Side-chain replacements in a minibinder against a sigma factor region 4 protein

The target was an RNA polymerase sigma factor 70 region 4 type 2 domain-containing protein from Aminobacterium sp., possibly just one domain of it: MTSEPVAVIMLRIESIEEDIRRLEKKTEPVTRLIFTLREQRSPLVDLLDYRYFQQLPWDRCLELLHVSRGTFKSWRVRLIEKAARMLGFDPE

The starting design was a 78-residue minibinder: MLSKKELKELEKNSKKYKKAAEQITKVGELASLGLKVKKEAKKQGKSKKEQNEAALEFAEKNGGKSVADDLKDFFEAH

Predicted complex (target, then binder):
Amino acid sequence: MTSEPVAVIMLRIESIEEDIRRLEKKTEPVTRLIFTLREQRSPLVDLLDYRYFQQLPWDRCLELLHVSRGTFKSWRVRLIEKAARMLGFDPE
Amino acid sequence: MLSKKELKELEKNSKKYKKAAEQITKVGELASLGLKVKKEAKKQGKSKKEQNEAALEFAEKNGGKSVADDLKDFFEAH
């Protein structure tokens, strides 16, 4: 634990808080996607978390989700469709 | 009022979130653009296989192998 002056610590906290607010605004569409998937109780939120937040290989994602490989491929397709649409990239 | 430990955890979570958001955004963007590549190849009379290969080449060139791998099943489905 450093013995930095209180003023320096408070400036670092304010800088981090400002960076977080900027990040939240820039990532709002992704936050909205996550929120929507959770409201729908969609298993796609687990796939999103495993692949993109936990950065697990696809084989590990499949193992954790306990579904058939065919179902897993369908879920990968649906996740990307939803992400593209909700992020404003209309995959049609 | 954040402790030093809480500040480090907040910074770690922010970087993790930013990275994940950037990846899924890139995947979503290249999914859409890749379908446009497929439509153009289809207009040129290319087979479904050739259409999918063109989209994957485009995705790899613009987003790397990992992004292209994420999109393989998506392009095959569309």

All structures here were computed, and every effect came from comparing predicted interfaces rather than from measurement.

The site was mostly helical. The binder's long first helix ran from target I13, I16 and I20, across a largely hydrophobic surface including V30, Y52, F53 and A83, to the loop carrying F89, D90 and P91. Its third helix lay against target V77 and I80 and met a more polar group comprising R51, W58, R76 and E81.

The first round tried E29R, and predicted binding held. Binder E29, in the first helix, rested against target F89, and arginine did the same. Both side chains have methylene groups that can lie on an aromatic ring, which may be why reversing the charge mattered so little. The starting design remained the running best.

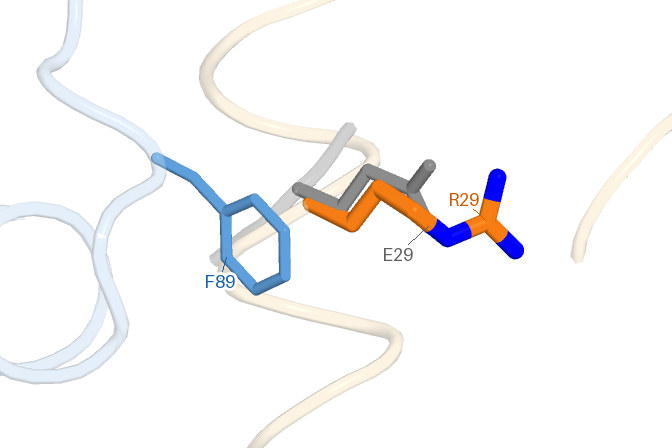
E29R beside target F89, with the old side chain in gray, the new one in orange and the target in blue. Only one of the repeated predictions is pictured each time, with dashes for its possible hydrogen bonds; the text counts only contacts that most of the models share.

Applied to the third helix, F74V was predicted to be detrimental to binding. The phenylalanine had lain against target I80 and E81; valine touched V77 and I80 but no longer reached E81. Farther away, binder I24 lost contact with target V30 and A83. A short, branched side chain probably filled this space too poorly, and F74 stayed.

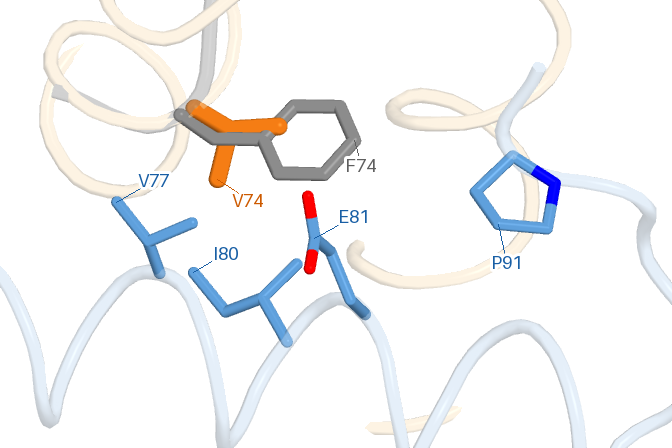
F74V with target V77, I80, E81 and P91.

With E29I in place, the modelled binder appeared to underperform the running best. Isoleucine kept the contact with target F89 and added one with L23, but there were losses elsewhere: binder Q23 left target Y52, I24 left A83, and S32 lost its hydrogen bond to the D90 backbone. The rigid, beta-branched side chain may have shifted how the helix sat, and it was dropped.

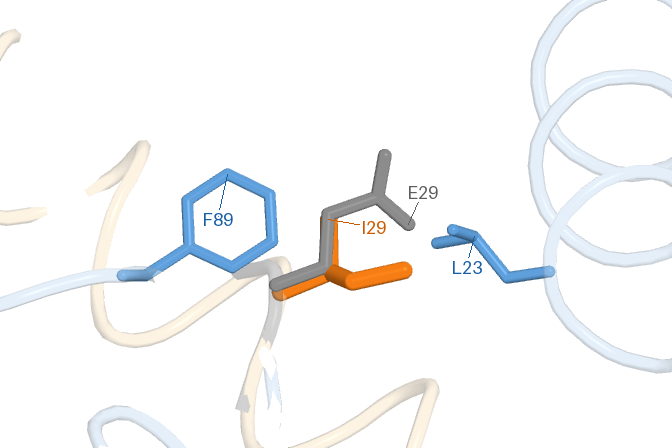
E29I with target L23 and F89, the old binder laid onto the new pose.

G28A, compared with the running best, was predicted to enhance affinity. Glycine at this first-helix position had only grazed target A84 and F89, whereas the alanine methyl settled against A83 and A84. It plausibly filled a small hydrophobic gap, and alanine also favors a helix more than glycine does. Although binder A20 and Q23 lost their packing against target Y52, the G28A design became the running best.

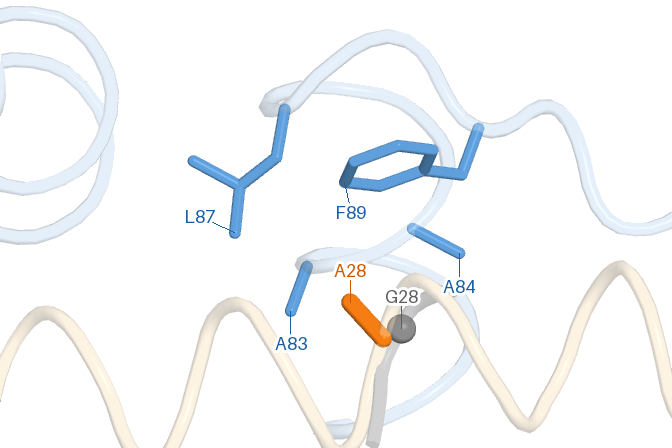
G28A with target A83, A84, L87 and F89.

Predicted binding after K72E was on par with that of the running best. Neither lysine nor glutamate at this third-helix position made a lasting contact with the target. The neighboring binder D73 gained a salt bridge to target K73, but this brought no clear advantage, and K72 was kept.

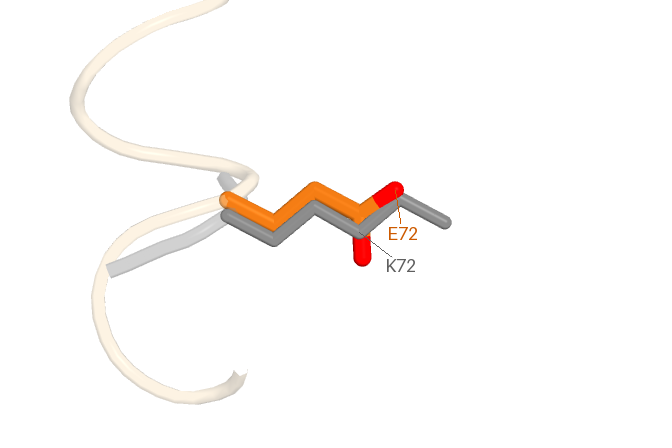
K72E, with no target residue close enough to be drawn.

Modelled binding also held with F74Y. Tyrosine lay against target I80 and E81 just as phenylalanine had, and binder A28 picked up a contact with target F89. The ring was presumably doing the same job, with the hydroxyl tolerated but adding little, so the running best was unchanged.

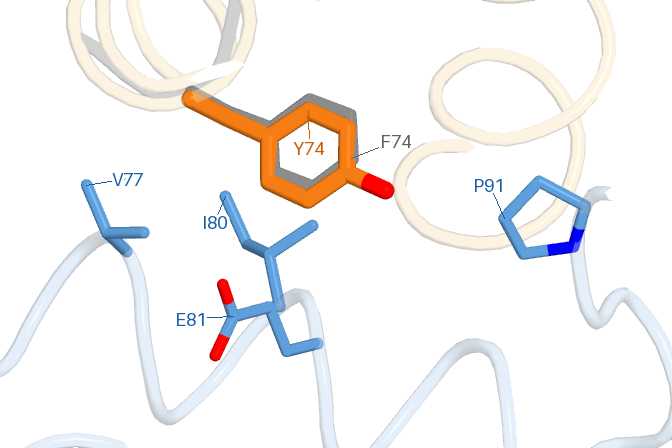
F74Y with target V77, I80, E81 and P91.

Q23L was predicted to be neutral for binding. In the running best, this first-helix glutamine hydrogen-bonded to target Q55; leucine gave that up and leaned on target Y52 instead. A polar contact seems to have been traded for a hydrophobic one of similar worth, and Q23 stayed.

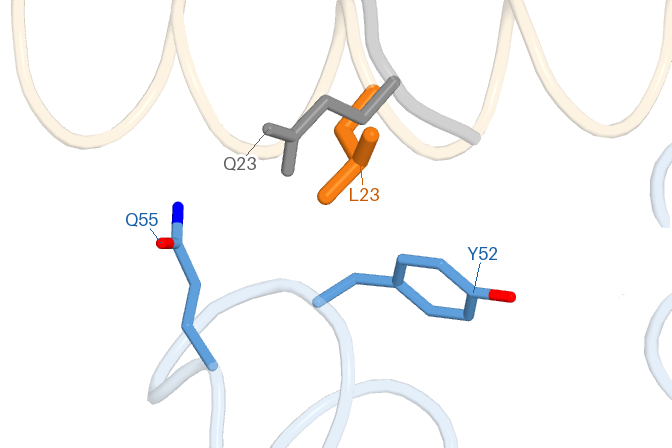
Q23L with target Y52 and Q55.

With E29K in place, the binder appeared to match the running best in the predictions. Lysine lay on target F89 as glutamate had, while binder Q23 exchanged its hydrogen bond to Q55 for packing against Y52. The replacement was not adopted. Taken with arginine and isoleucine, it suggested that position 29 accepted a long, flexible side chain of either charge more readily than a branched hydrophobic one.

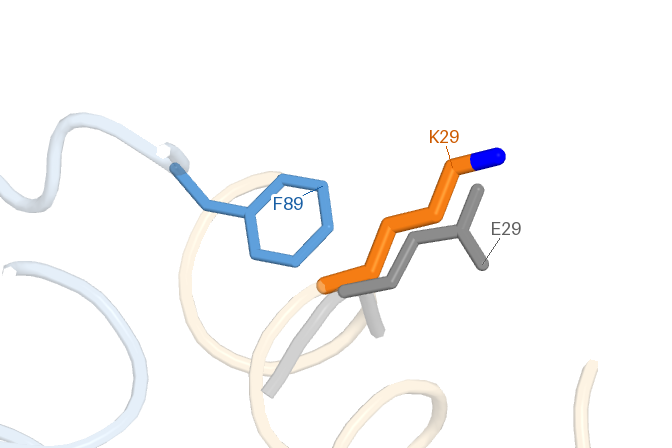
E29K beside target F89.

D69S, in the third helix, was expected to preserve affinity. Aspartate and serine both showed a backbone hydrogen bond with target R76. Since that bond survived the loss of the carboxylate, the charge here seemed to contribute little. The running best kept D69.

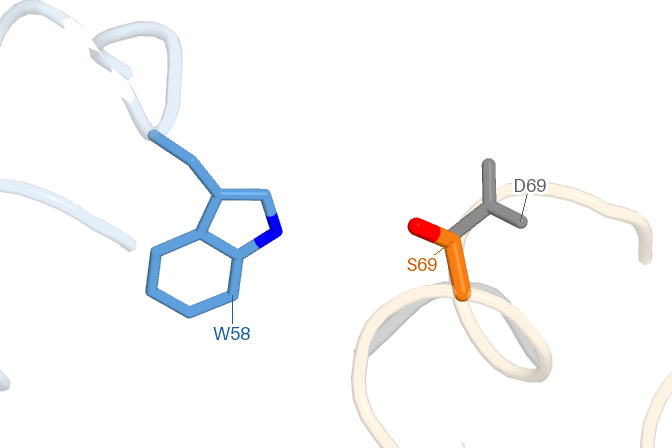
D69S near target W58.

After L7M, computed binding was level with that of the running best. Near the start of the first helix, leucine had touched target I13, and methionine touched I16 instead. One aliphatic contact replaced another along the same target helix, probably an even exchange, and L7 was retained.

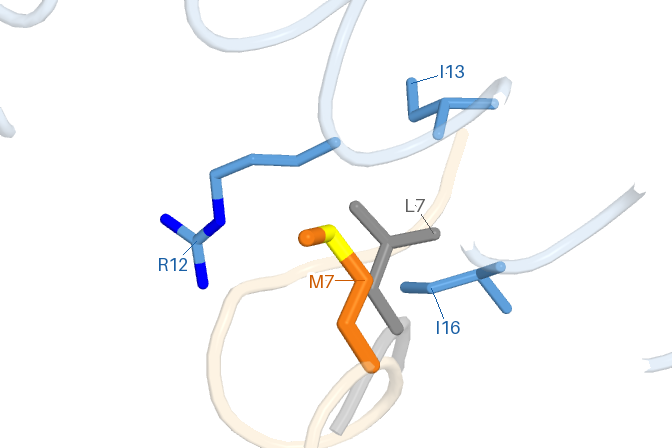
L7M with target R12, I13 and I16.

Predicted binding held with L10F, one turn along. Leucine had rested on target I20, and the larger phenylalanine spanned both I16 and I20. There was evidently room for the ring, but the extra contact gave no clear gain, and it was not carried forward.

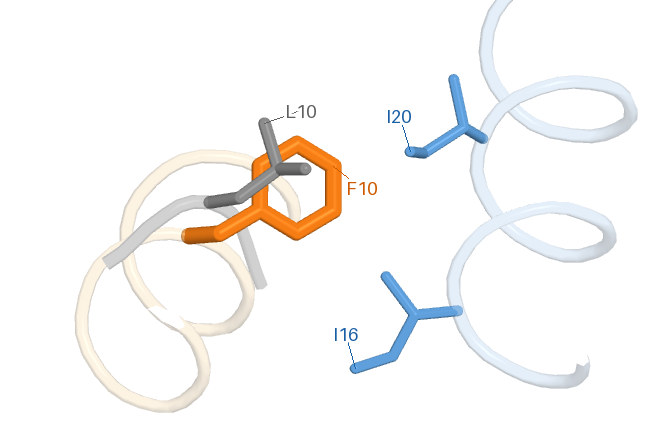
L10F with target I16 and I20.

Applied to the same helix, S32E was predicted to harm binding. The serine had nestled against target F89 and hydrogen-bonded to the backbone of F89 and D90. Glutamate still touched F89 but lost the hydrogen bonding, and a new contact between binder A28 and F89 did not make up for it. A small hydroxyl probably suited this close approach to the loop better than a long carboxylate, which cannot donate a hydrogen bond and would sit near the acidic D90. S32 stayed.

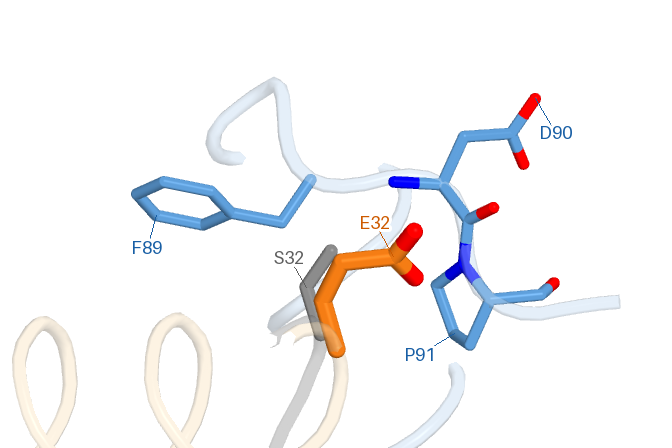
S32E with target F89, D90 and P91.

With F74L in place, the modelled binder appeared to equal the running best. Leucine kept the contact with target E81 but lost I80, and binder H78 stopped packing against E81. The running best was unchanged. Because leucine and tyrosine were tolerated, whereas valine had not been in the starting design, position 74 seemed to need enough length to reach E81 more than it needed an aromatic ring.

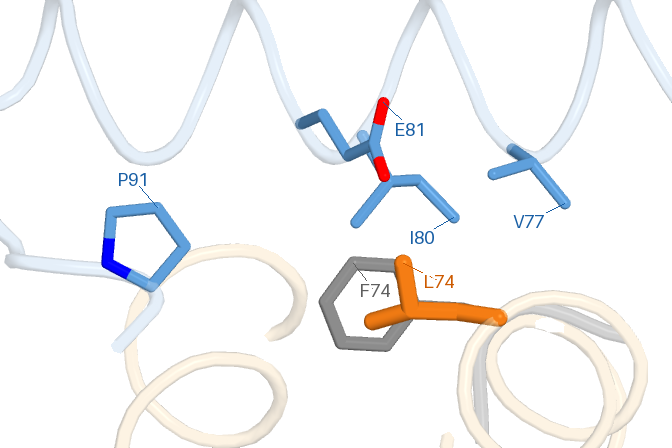
F74L with target V77, I80, E81 and P91.

A31G, compared with the running best, was predicted to preserve affinity. This first-helix alanine only brushed target I80, and glycine made no persistent contact at all. Unlike the methyl at position 28, this one apparently did little for the interface, though nothing was gained by removing it and A31 remained.

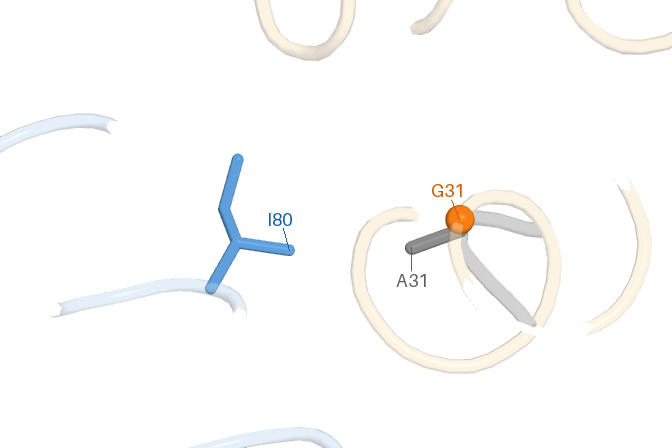
A31G near target I80.

Binding after D69E was computed to be on par with that of the running best. The backbone hydrogen bond with target R76 persisted, and the longer glutamate also reached W58. As with serine, the side chain seemed to matter little at this position, and the replacement was not kept.

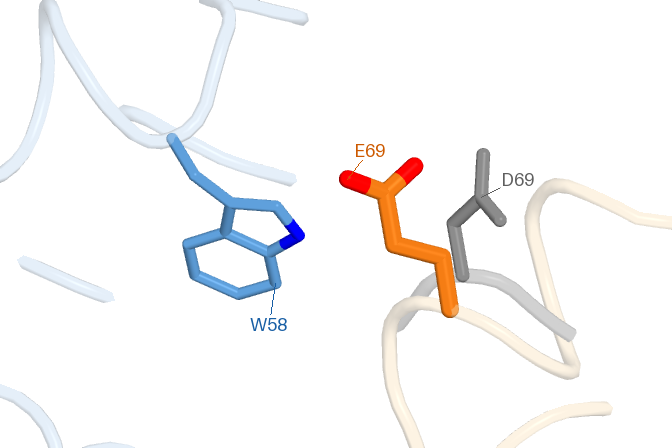
D69E beside target W58.

Predicted binding held with K39I, far along the first helix. Lysine had made only glancing contact with target E92, and isoleucine had no regular partner. Binder Y17 also lost its contact with target I34, a distant change that the local contacts did not explain. The opposite charges of K39 and E92 had apparently counted for little, and the running best stood.

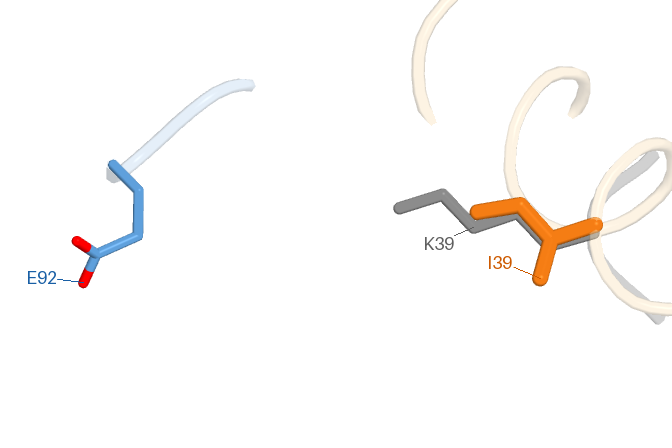
K39I near target E92.

Applied near the binder's N-terminus, K4E was predicted to be beneficial for binding. Lysine had placed a positive charge close to target R12; glutamate formed a salt bridge with that arginine and also lay against I13. Binder K8 came into contact with target I16, although it now sat near the like-charged R12, as did binder E11 near target D19. Turning a repulsion into an attraction probably outweighed those new pairings, and K4E was carried forward.

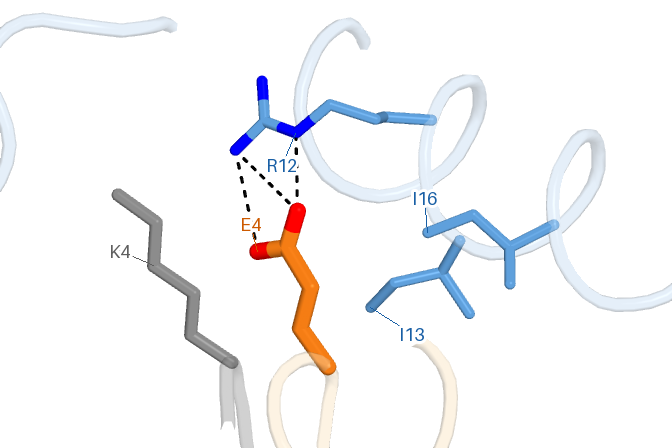
K4E with target R12, I13 and I16, the old binder laid onto the new pose.

The best design overall was therefore G28A+K4E, which had a confidently modelled interface and was predicted to bind better than the start: MLSEKELKELEKNSKKYKKAAEQITKVAELASLGLKVKKEAKKQGKSKKEQNEAALEFAEKNGGKSVADDLKDFFEAH

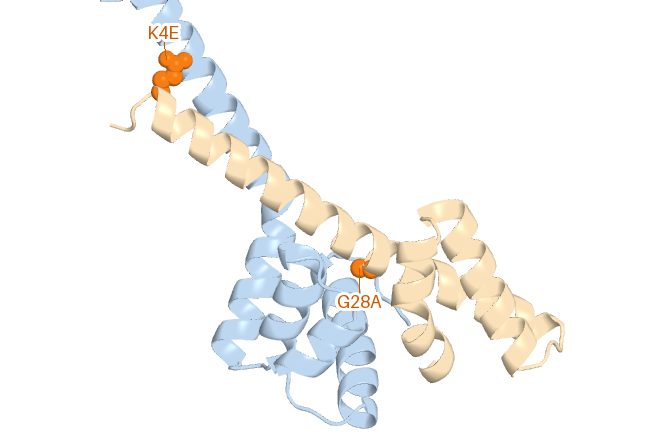
The whole final complex, with the target in pale blue, the binder in pale orange and the side chains that differ from the start as orange spheres.

For this target, the predictions favor a first helix with an acidic residue at binder position 4 facing target R12, a small methyl at 28 against A83 and A84, and a small hydrogen-bonding side chain at 32 beside the F89 and D90 backbone. They also favor a long, flexible residue at 29 over target F89 and, in the third helix, an aromatic residue or leucine at 74 reaching E81.

Much of the remaining modelled interface was carried by residues that were never varied, so their roles rest on contacts alone. Binder Y17 lay on target T27, I34 and F53 and hydrogen-bonded to T31, while I24, V27 and L71 covered the hydrophobic surface around V30, L48, Y52 and I80. Binder D70 and D73 formed salt bridges with target R51 and R76 respectively, and H78 hydrogen-bonded to E81.

Binder positions 7, 10, 23, 31, 39, 69 and 72 tolerated the replacements tried, and an added contact there did not by itself improve predicted binding. What the predictions argue against is lysine at 4, glycine at 28, isoleucine at 29, glutamate at 32 and valine at 74.